Edits to a nanobody against a tRNA methyltransferase

The target is tRNA (guanine-N(1)-)-methyltransferase from Deinococcus geothermalis.

Target sequence: MLTFSFLTLFPELLAPFASEALVGKARARGLLDVQLVNMRDFAENKHLKVDDTPYGGGAGMVIRVDVVERALASLPPADEVILLTPAGERFTQQMAEELSRTTHLAFLCGRYEGFDARVERLATRELSLGDFVMMGGEAAAACVLEAVARLVPGVLGDEDSHRADSFSSGLLDYPEYTRPAEWRGEGVPEVLKGGNHAAVARWRREQALARTLARRPDLLPSAGLTPQDSAYLLTLGVTPEQLAAWGAPPPPLPKRRRGAKPNPN

Starting nanobody, numbered sequentially along the chain: QVQLVESGGGLVQAGDSLRLSCAASGRSFRGYELGWFRQAPGKERERVASIRPVNGKPDYADSVKGRFTISRDNAKRTLYLQMNTLKPEDTAVYYCAAFRPPYGEYWGQGTQVTVSS

Predicted structure:
């Protein structure tokens, strides 16, 4: 079982993510747990706030390191203590997979002007969602919860497990279609309307590869490319040299026909 | 519960090199700030070098900069201290330590390094 603990000034911002949909169902089944830790409970008296004005002057308030430390100490030791910051390592699917194999993750959710710099001494990881600043860490922590929780065994159903396998390939998602079959003169791809599941799976893989090549070619070296994928990428104008540079396997050899002669014979 | 065991200490001549190792057992080594400390006879224990878990950037005491190198191998659960150009002043008991506030700190039992002139 994986436990997520969120140290926050606003537990109510995280409560819906902890109680609703797949996370709520997974908690009810004992597959994972979520602990919302209100840092206000760890101020030492009524006149001691969770925050104070910064040394060196300036406007705003900074969350005190001693409050954060006491809140963290109230929990069983976490495998990772995660600080969400633009300065951190970029959060990826691979990192979500690593975190999903732990037993306890603690998240430090900041507000105001952020944390006292010494809070970094409490963290074991610093993660970034991207090059932007948010009002607080709760939204970013919720993103990580969603990405990691879905990887806990049993949280996704069989149908969702197929989608998770495609997403875990390291490619951008293939396009999805539903009713209506026709919209503004555009129909649904014919392969999706037939009952040929193998053709659908092949088409979906090819769409994911094409989109990744066009938008995020940097993902291709780590995407677990197959010989069939290499063959398809060649049809899109990828060169054998590019495939080799990515560590991609060569395309499958053509089947030999009995009695057939090689060209020019 | 992390247990730390140092090895590689000994008697060497001034100018020699020595490599200390610290093997960790128990819980994951990954999230710990790791360090080497030393205590010479009659002196207080001092930090020699440390490595934080987040960025992996080492930090050194001024007295060892350029001569000592700290490194960690998380797969082998081992911390190293490469000590080059040793001086008699480097004679001390060297301790491996692991810190993860607020959860705890752990210390090895130490290994003796003696540098003769």
């Amino acid at each position: 079982m994986l436990t997520f603990s969120f140290l926050t000034l606003f537990p109510e911002l995280l409560a819906p993510f902890a109680s609703e949909a797949l996370v709520g169902k997974a908690r009810a089944r004992g597959l994972l747990d979520v602990q919302l830790v209100n840092m206000r409970d760890f101020a030492e008296n009524k006149h001691l706030k969770v925050d104070d004005t910064p040394y060196g002057g300036g406007a705003g308030m900074v969350i005190r390191v001693d409050v954060v430390e006491r809140a963290l100490a109230s929990l069983p030791p976490a495998d990772e203590v995660i600080l969400l910051t633009p300065a951190g390592e970029r959060f990826t699917q691979q990192m979500a997979e690593e975190l999903s194999r732990t037993t306890h993750l603690a998240f430090l959710c900041g507000r105001y002007e952020g944390f006292d710099a010494r809070v970094e001494r409490l963290a074991t990881r610093e993660l970034s969602l991207g090059d932007f600043v948010m009002m607080g860490g709760e939204a970013a922590a919720a993103c990580v919860l969603e990405a990691v929780a879905r990887l806990v065994p049993g949280v996704l159903g069989d149908e969702d497990s197929h989608r998770a396998d495609s997403f875990s390939s390291g490619l951008l998602d293939y396009p999805e279609y539903t009713r209506p079959a026709e919209w503004r003169g555009e129909g649904v791809p014919e392969v999706l309307k037939g009952g040929n599941h193998a053709a659908v799976a092949r088409w979906r893989r090819e769409q994911a590869l094409a989109r990744t090549l066009a938008r995020r070619p940097d993902l291709l070296p780590s995407a677990g490319l197959t010989p069939q994928d290499s063959a398809y990428l060649l049809t899109l104008g990828v060169t054998p040299e590019q495939l080799a540079a990515w560590g991609a396997p060569p395309p499958p050899l053509p089947k030999r026909r009995r009695g057939a002669k090689p060209n020019p014979n | 519960q992390v247990q730390l065991v140092e090895s590689g200490g000994g008697l060497v001549q001034a100018g020699d090199s020595l490599r200390l190792s610290c093997a960790a057992s128990g819980r994951s080594f990954r999230g710990y700030e790791l360090g080497w400390f030393r205590q010479a006879p009659g002196k207080e224990r001092e930090r020699v070098a440390s490595i934080r878990p987040v960025n992996g950037k080492p930090d050194y005491a001024d007295s060892v900069k350029g001569r000592f190198t700290i490194s960690r191998d998380n797969a082998k659960r081992t911390l190293y201290l490469q000590m080059n150009t040793l001086k008699p002043e480097d004679t001390a008991v060297y301790y491996c330590a692991a810190f993860r506030p607020p959860y705890g700190e752990y210390w090895g039992q130490g290994t003796q390094v003696t540098v003769s002139s």

Nothing here is measured in a laboratory, and every structure and outcome is a computed prediction.

1. The R52N mutant ranks lower than the parent sequence, which is the starting nanobody. The binder's R52, in CDR2, lies near the target's R121, so removing its positive charge might seem helpful. The asparagine mutant cannot be placed reliably on the target, however, and the known contacts do not explain the setback.

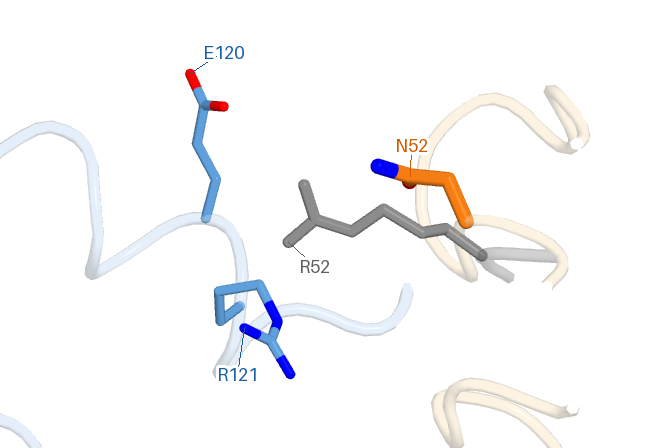
R52N is laid onto the parent's pose near target E120 and R121, with the old side chain gray, the new one orange and target residues blue. Dashes in these pictures mark polar contacts in a single prediction; a bond that most other predictions lack is treated as absent in the text.

2. P102H, in CDR3, is predicted to impair binding. The parent's proline rests against E69, L72 and A73 on a target helix, whereas the mutant has no dependable pose. Histidine is larger and more polar, and it frees a backbone that proline restrains, so either the fit or the shape of the loop may suffer.

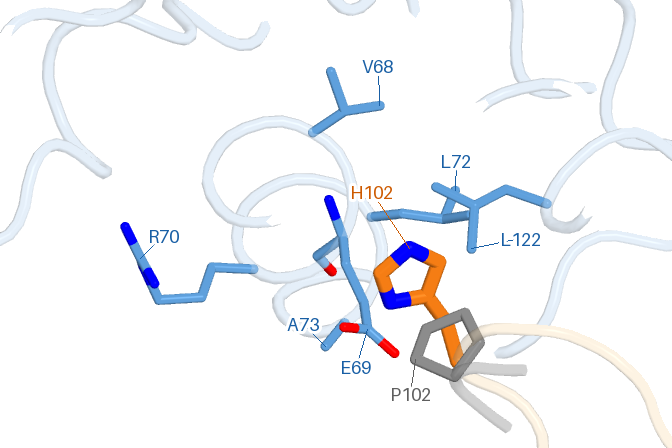
P102H is overlaid on the parent's pose beside target E69, L72, A73 and L122.

3. With P101D, the design comes out behind in the prediction. This CDR3 proline touches the target's L122, and the mutant's placement is uncertain. A charged carboxylate is probably a poor partner for leucine, since it would give up water without gaining a compensating polar bond.

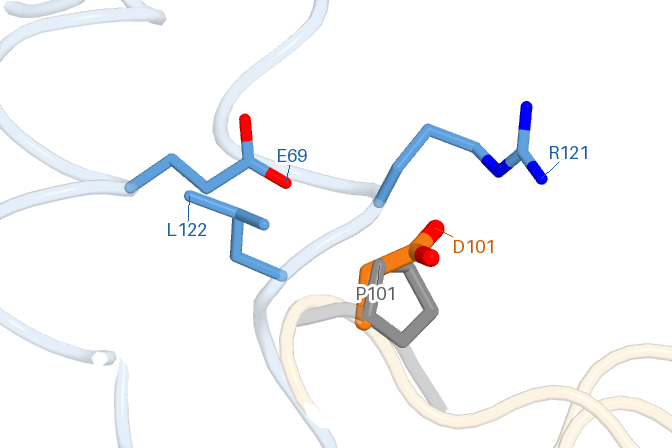
P101D is superimposed on the parent's pose near target E69, R121 and L122.

4. The CDR2 edit V54I is expected to reduce affinity. Valine lies against the target's T124 and E126, where a loop runs into a strand. Isoleucine adds just one carbon and keeps the same chemistry, yet no convincing pose emerges, and the contacts offer no clear reason.

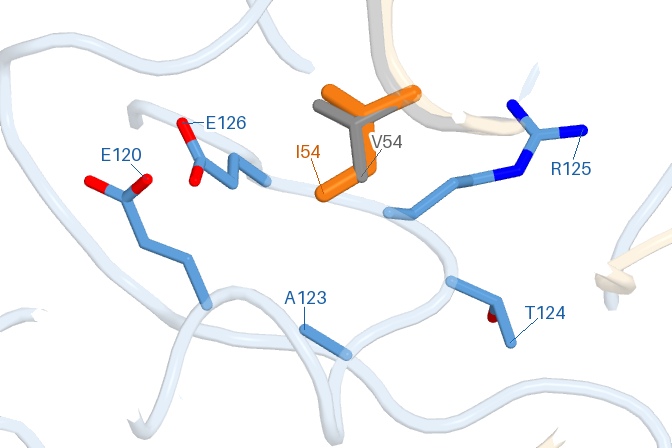
V54I is shown with target E120, A123, T124, R125 and E126.

5. A mutant combining P53A and Y103V ranks below the parent sequence. In the parent, CDR2's P53 only grazes the target's A123 and T124, while CDR3's Y103 leans on the target's P77. The mutant's arrangement is unresolved. Losing the aromatic surface or loosening CDR2 could each be costly, and the two cannot be separated here.

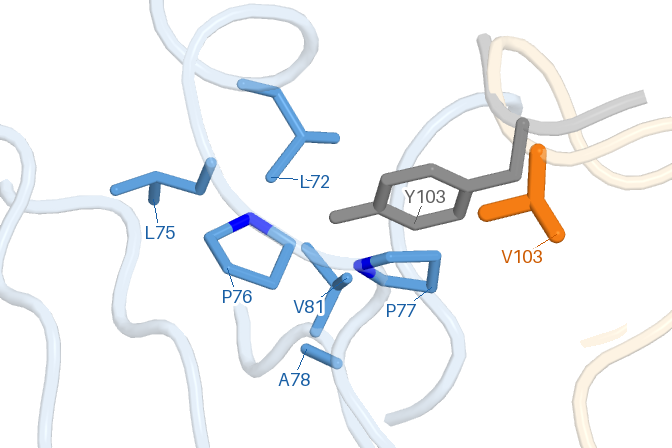
Y103V is shown with target L72, L75, P76, P77, A78 and V81.

6. Y103R comes out behind in the prediction. It replaces the binder's ring against the target's P77 with a flexible, charged chain, and no trustworthy pose results. Aromatic faces pack well against proline, which suggests that this target loop prefers a broad, uncharged partner.

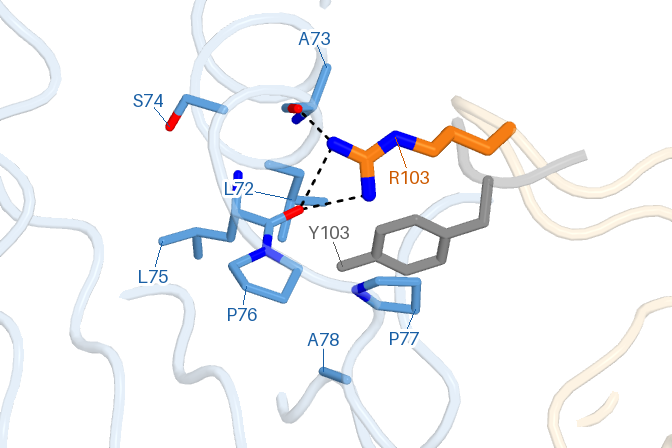
R103 of the Y103R mutant is shown beside the target stretch from L72 to A78.

7. R100H is predicted to weaken binding. The parent's CDR3 arginine donates a hydrogen bond to the backbone of the target's A78 and rests on its T124. The mutant cannot be positioned with confidence, but a shorter, mostly neutral histidine would plausibly struggle to reach that backbone.

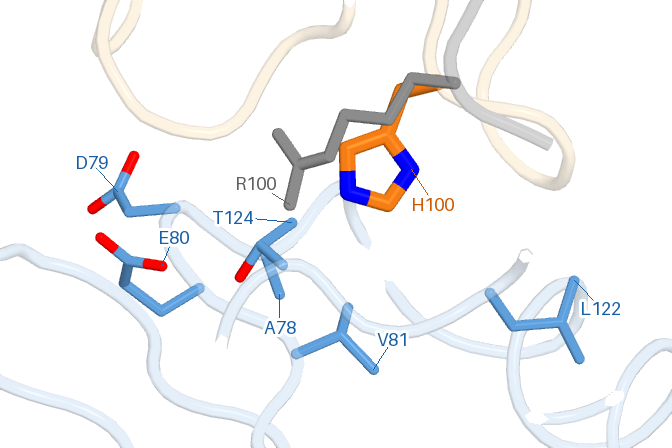
R100H is drawn with target A78, D79, E80, V81, L122 and T124.

8. The prediction ranks E33W lower. The binder's E33, in CDR1, forms a salt bridge with R121 on a target helix. Although tryptophan can stack against arginine, the mutant finds no reliable pose. The loss of the charge pair, the added bulk or both may be responsible.

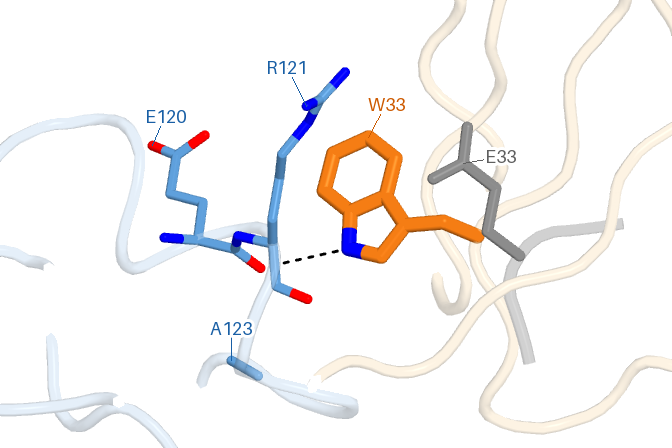
E33W is shown near target E120, R121 and A123.

9. R30G is expected to lower affinity. This CDR1 arginine sits near the like charge of the target's R125, but deleting the side chain leaves the complex poorly defined. Any repulsion may be outweighed by something else the arginine supplies, or glycine may make the loop too flexible. The parent sequence is still the starting nanobody.

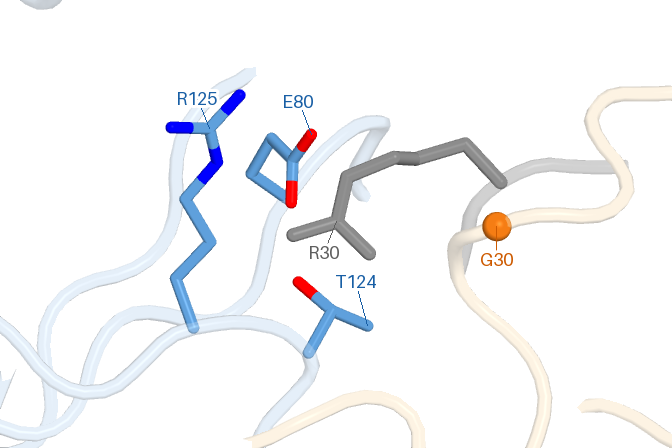
R30G is shown beside target E80, T124 and R125.

10. P101I is predicted to improve binding by a large margin and becomes the parent sequence. Where proline touches the target's L122, isoleucine packs against both L122 and R121. Its branched hydrocarbon probably suits the leucine and the nonpolar stem of the arginine, consistent with aspartate's poor showing here. Replacing proline may also let CDR3 settle differently.

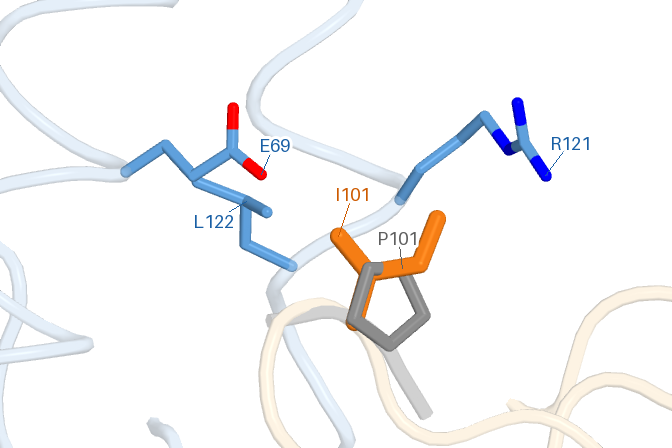
P101I is shown with target E69, R121 and L122.

11. V54I, now made alongside I101, leaves the ranking essentially unchanged and is not kept. In this parent the binder's valine meets the target's T124, R125 and E126. Isoleucine holds T124 and E126 but trades R125 for A123, apparently shifting the packing without improving it. The same edit ranks lower in the starting nanobody, so its effect seems to depend on the rest of the interface.

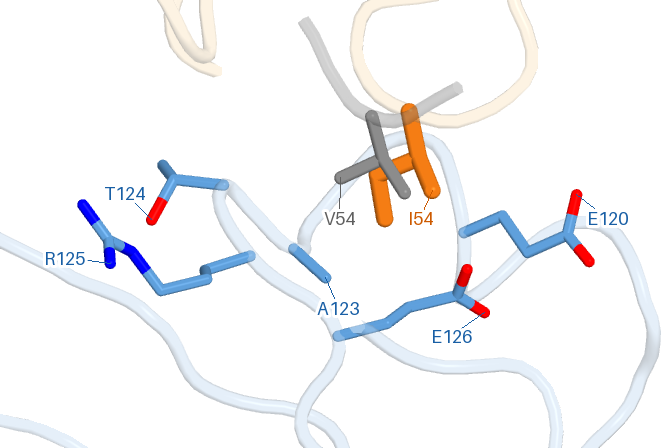
V54I is drawn among target E120, A123, T124, R125 and E126.

12. N55R makes no appreciable difference to predicted binding and is also set aside. The CDR2 asparagine has no consistent partner on the target, while arginine forms a salt bridge with the target's E126. The cost of stripping water from both charges and immobilizing a long side chain may cancel their attraction.

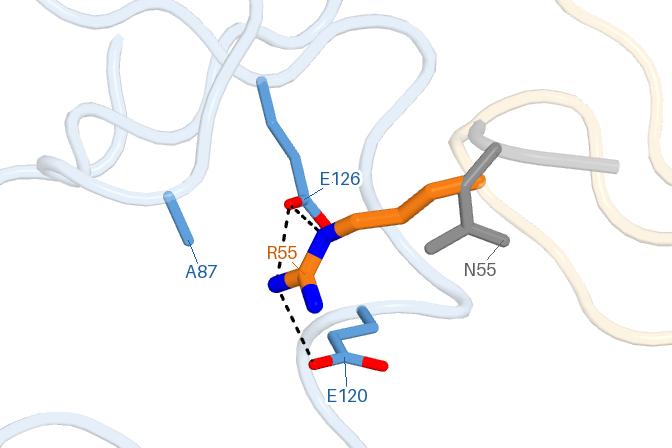
N55R is shown with target A87, E120 and E126.

13. Together, R100K and Y103W are expected to enhance affinity, and both enter the parent sequence. Lysine keeps arginine's hydrogen bond to the target's A78 backbone and adds one to the D79 backbone, while giving up contact with T124. At binder position 103, the outgoing tyrosine bonds to the backbone of the target's L72 and packs against L72 and P77. Tryptophan retains these contacts, adds a backbone bond to L75, and spreads over P76, A78 and V81. Elsewhere, the binder's P53 settles against target T124, and its R52 loses a salt bridge to target E120. The larger ring seems well matched to this mostly nonpolar patch, but neither edit can be credited alone.

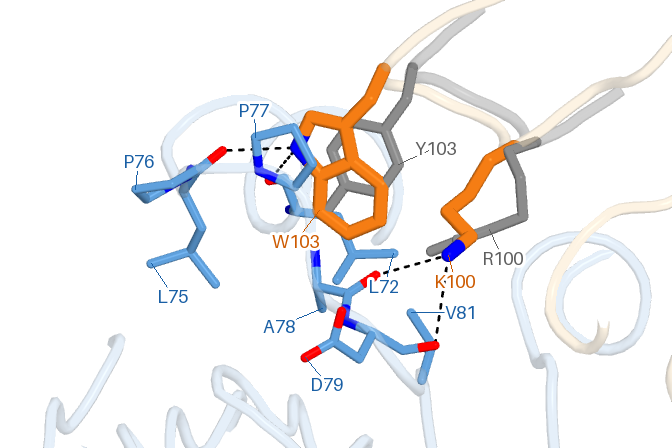
Y103W and R100K are shown with target L72, L75, P76, P77, A78, D79 and V81.

14. The pair K100R and I101Y ranks about level with the parent sequence, which keeps K100 and I101. Arginine again bonds to the target's A78 backbone and rests on T124, without lysine's bond to D79. Tyrosine exchanges isoleucine's packing on the target's R121 and L122 for a hydrogen bond to R121. The binder's R52 regains its bridge to target E120, while its P53 leaves target T124. Each edit may be nearly neutral, or their effects may offset one another.

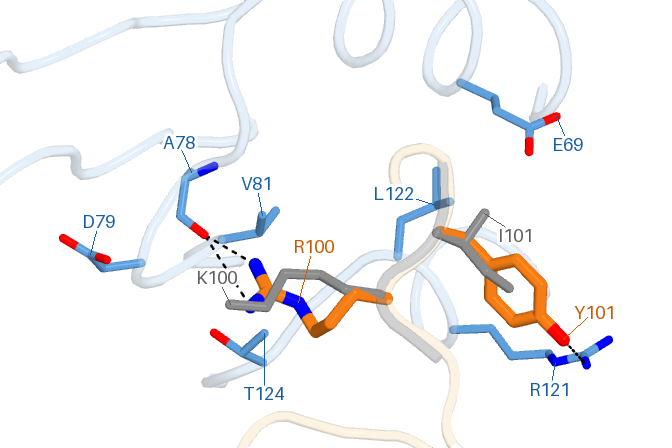
K100R and I101Y are shown with target E69, A78, D79, V81, R121, L122 and T124.

15. G31A comes out ahead in the prediction and is carried forward. The CDR1 glycine makes only glancing contact with the target's D79 and T124, whereas alanine sits against T124. Its methyl group probably fills a small gap without introducing charge, and alanine may also steady the loop.

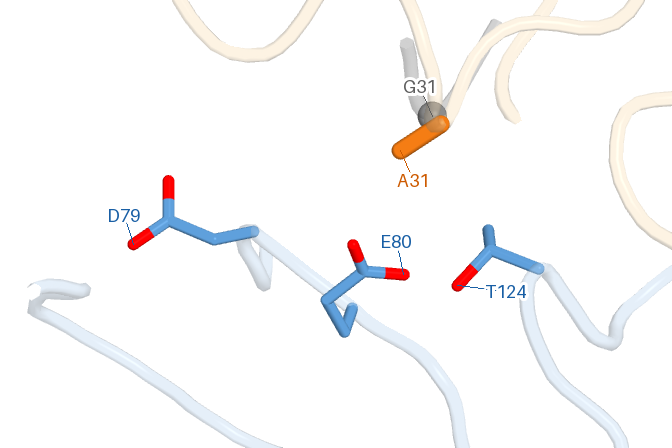
G31A is shown beside target D79, E80 and T124.

16. R30Y is predicted to impair binding and is not retained. In this parent, the binder's R30 forms a salt bridge with the target's E80, bonds to the T124 backbone and packs against R125 despite their shared charge. Tyrosine hydrogen-bonds to E80 and lies against it, but loses the charge pair and the other contacts. As with glycine, removing arginine appears to cost more than relieving the repulsion returns.

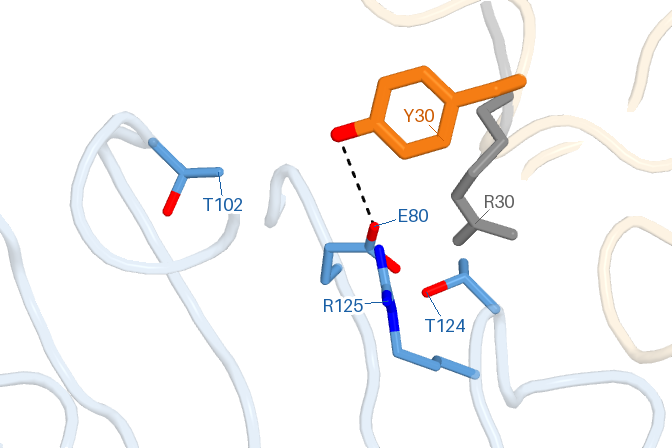
R30Y is shown with target E80, T102, T124 and R125.

The best design overall is the mutant from trial 15, carrying G31A, R100K, P101I and Y103W. It ranks far above the starting nanobody, although its predicted interface is only moderately confident.

Final sequence: QVQLVESGGGLVQAGDSLRLSCAASGRSFRAYELGWFRQAPGKERERVASIRPVNGKPDYADSVKGRFTISRDNAKRTLYLQMNTLKPEDTAVYYCAAFKIPWGEYWGQGTQVTVSS

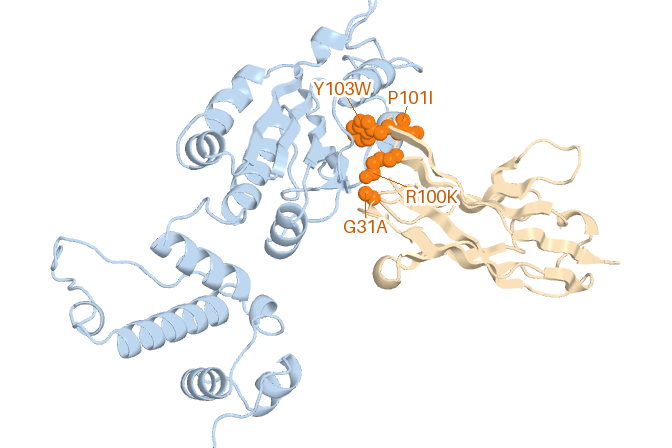
The final complex is shown with the target pale blue, the binder pale orange and the side chains that differ from the start as orange spheres.

The predictions favor a binder whose CDR3 covers the target's nonpolar surface and bonds to its exposed backbone. Isoleucine at binder position 101, against target R121 and L122, gives the largest gain, although tyrosine is tolerated there alongside R100. Proline at 102 suits the target helix bearing E69, L72 and A73. Position 103 favors a large aromatic residue, with tryptophan reaching target L72, the L75 to A78 loop and V81. Position 100 appears to need a long, positive hydrogen-bond donor, lysine or arginine, directed at the target's A78 backbone.

Around this core, the predictions favor keeping the binder's R30 against target E80, and its E33 and R52 against target R121. The binder's R27 also pairs with target D79, though its contribution is untested. Small nonpolar side chains, the binder's A31, P53 and V54, gather on target T124. Neither enlarging the residue at 54 nor adding a salt bridge from 55 brings a predicted benefit.

The predictions argue against aspartate at binder position 101, histidine at 100 or 102, arginine at 103, tryptophan at 33, and the pairing of A53 with V103. These warnings come from mutants with uncertain poses, so their structural causes remain tentative. The predictions also discourage removing the binder's R30 or R52 merely because a target arginine lies nearby, since every replacement tried at those positions ranks lower.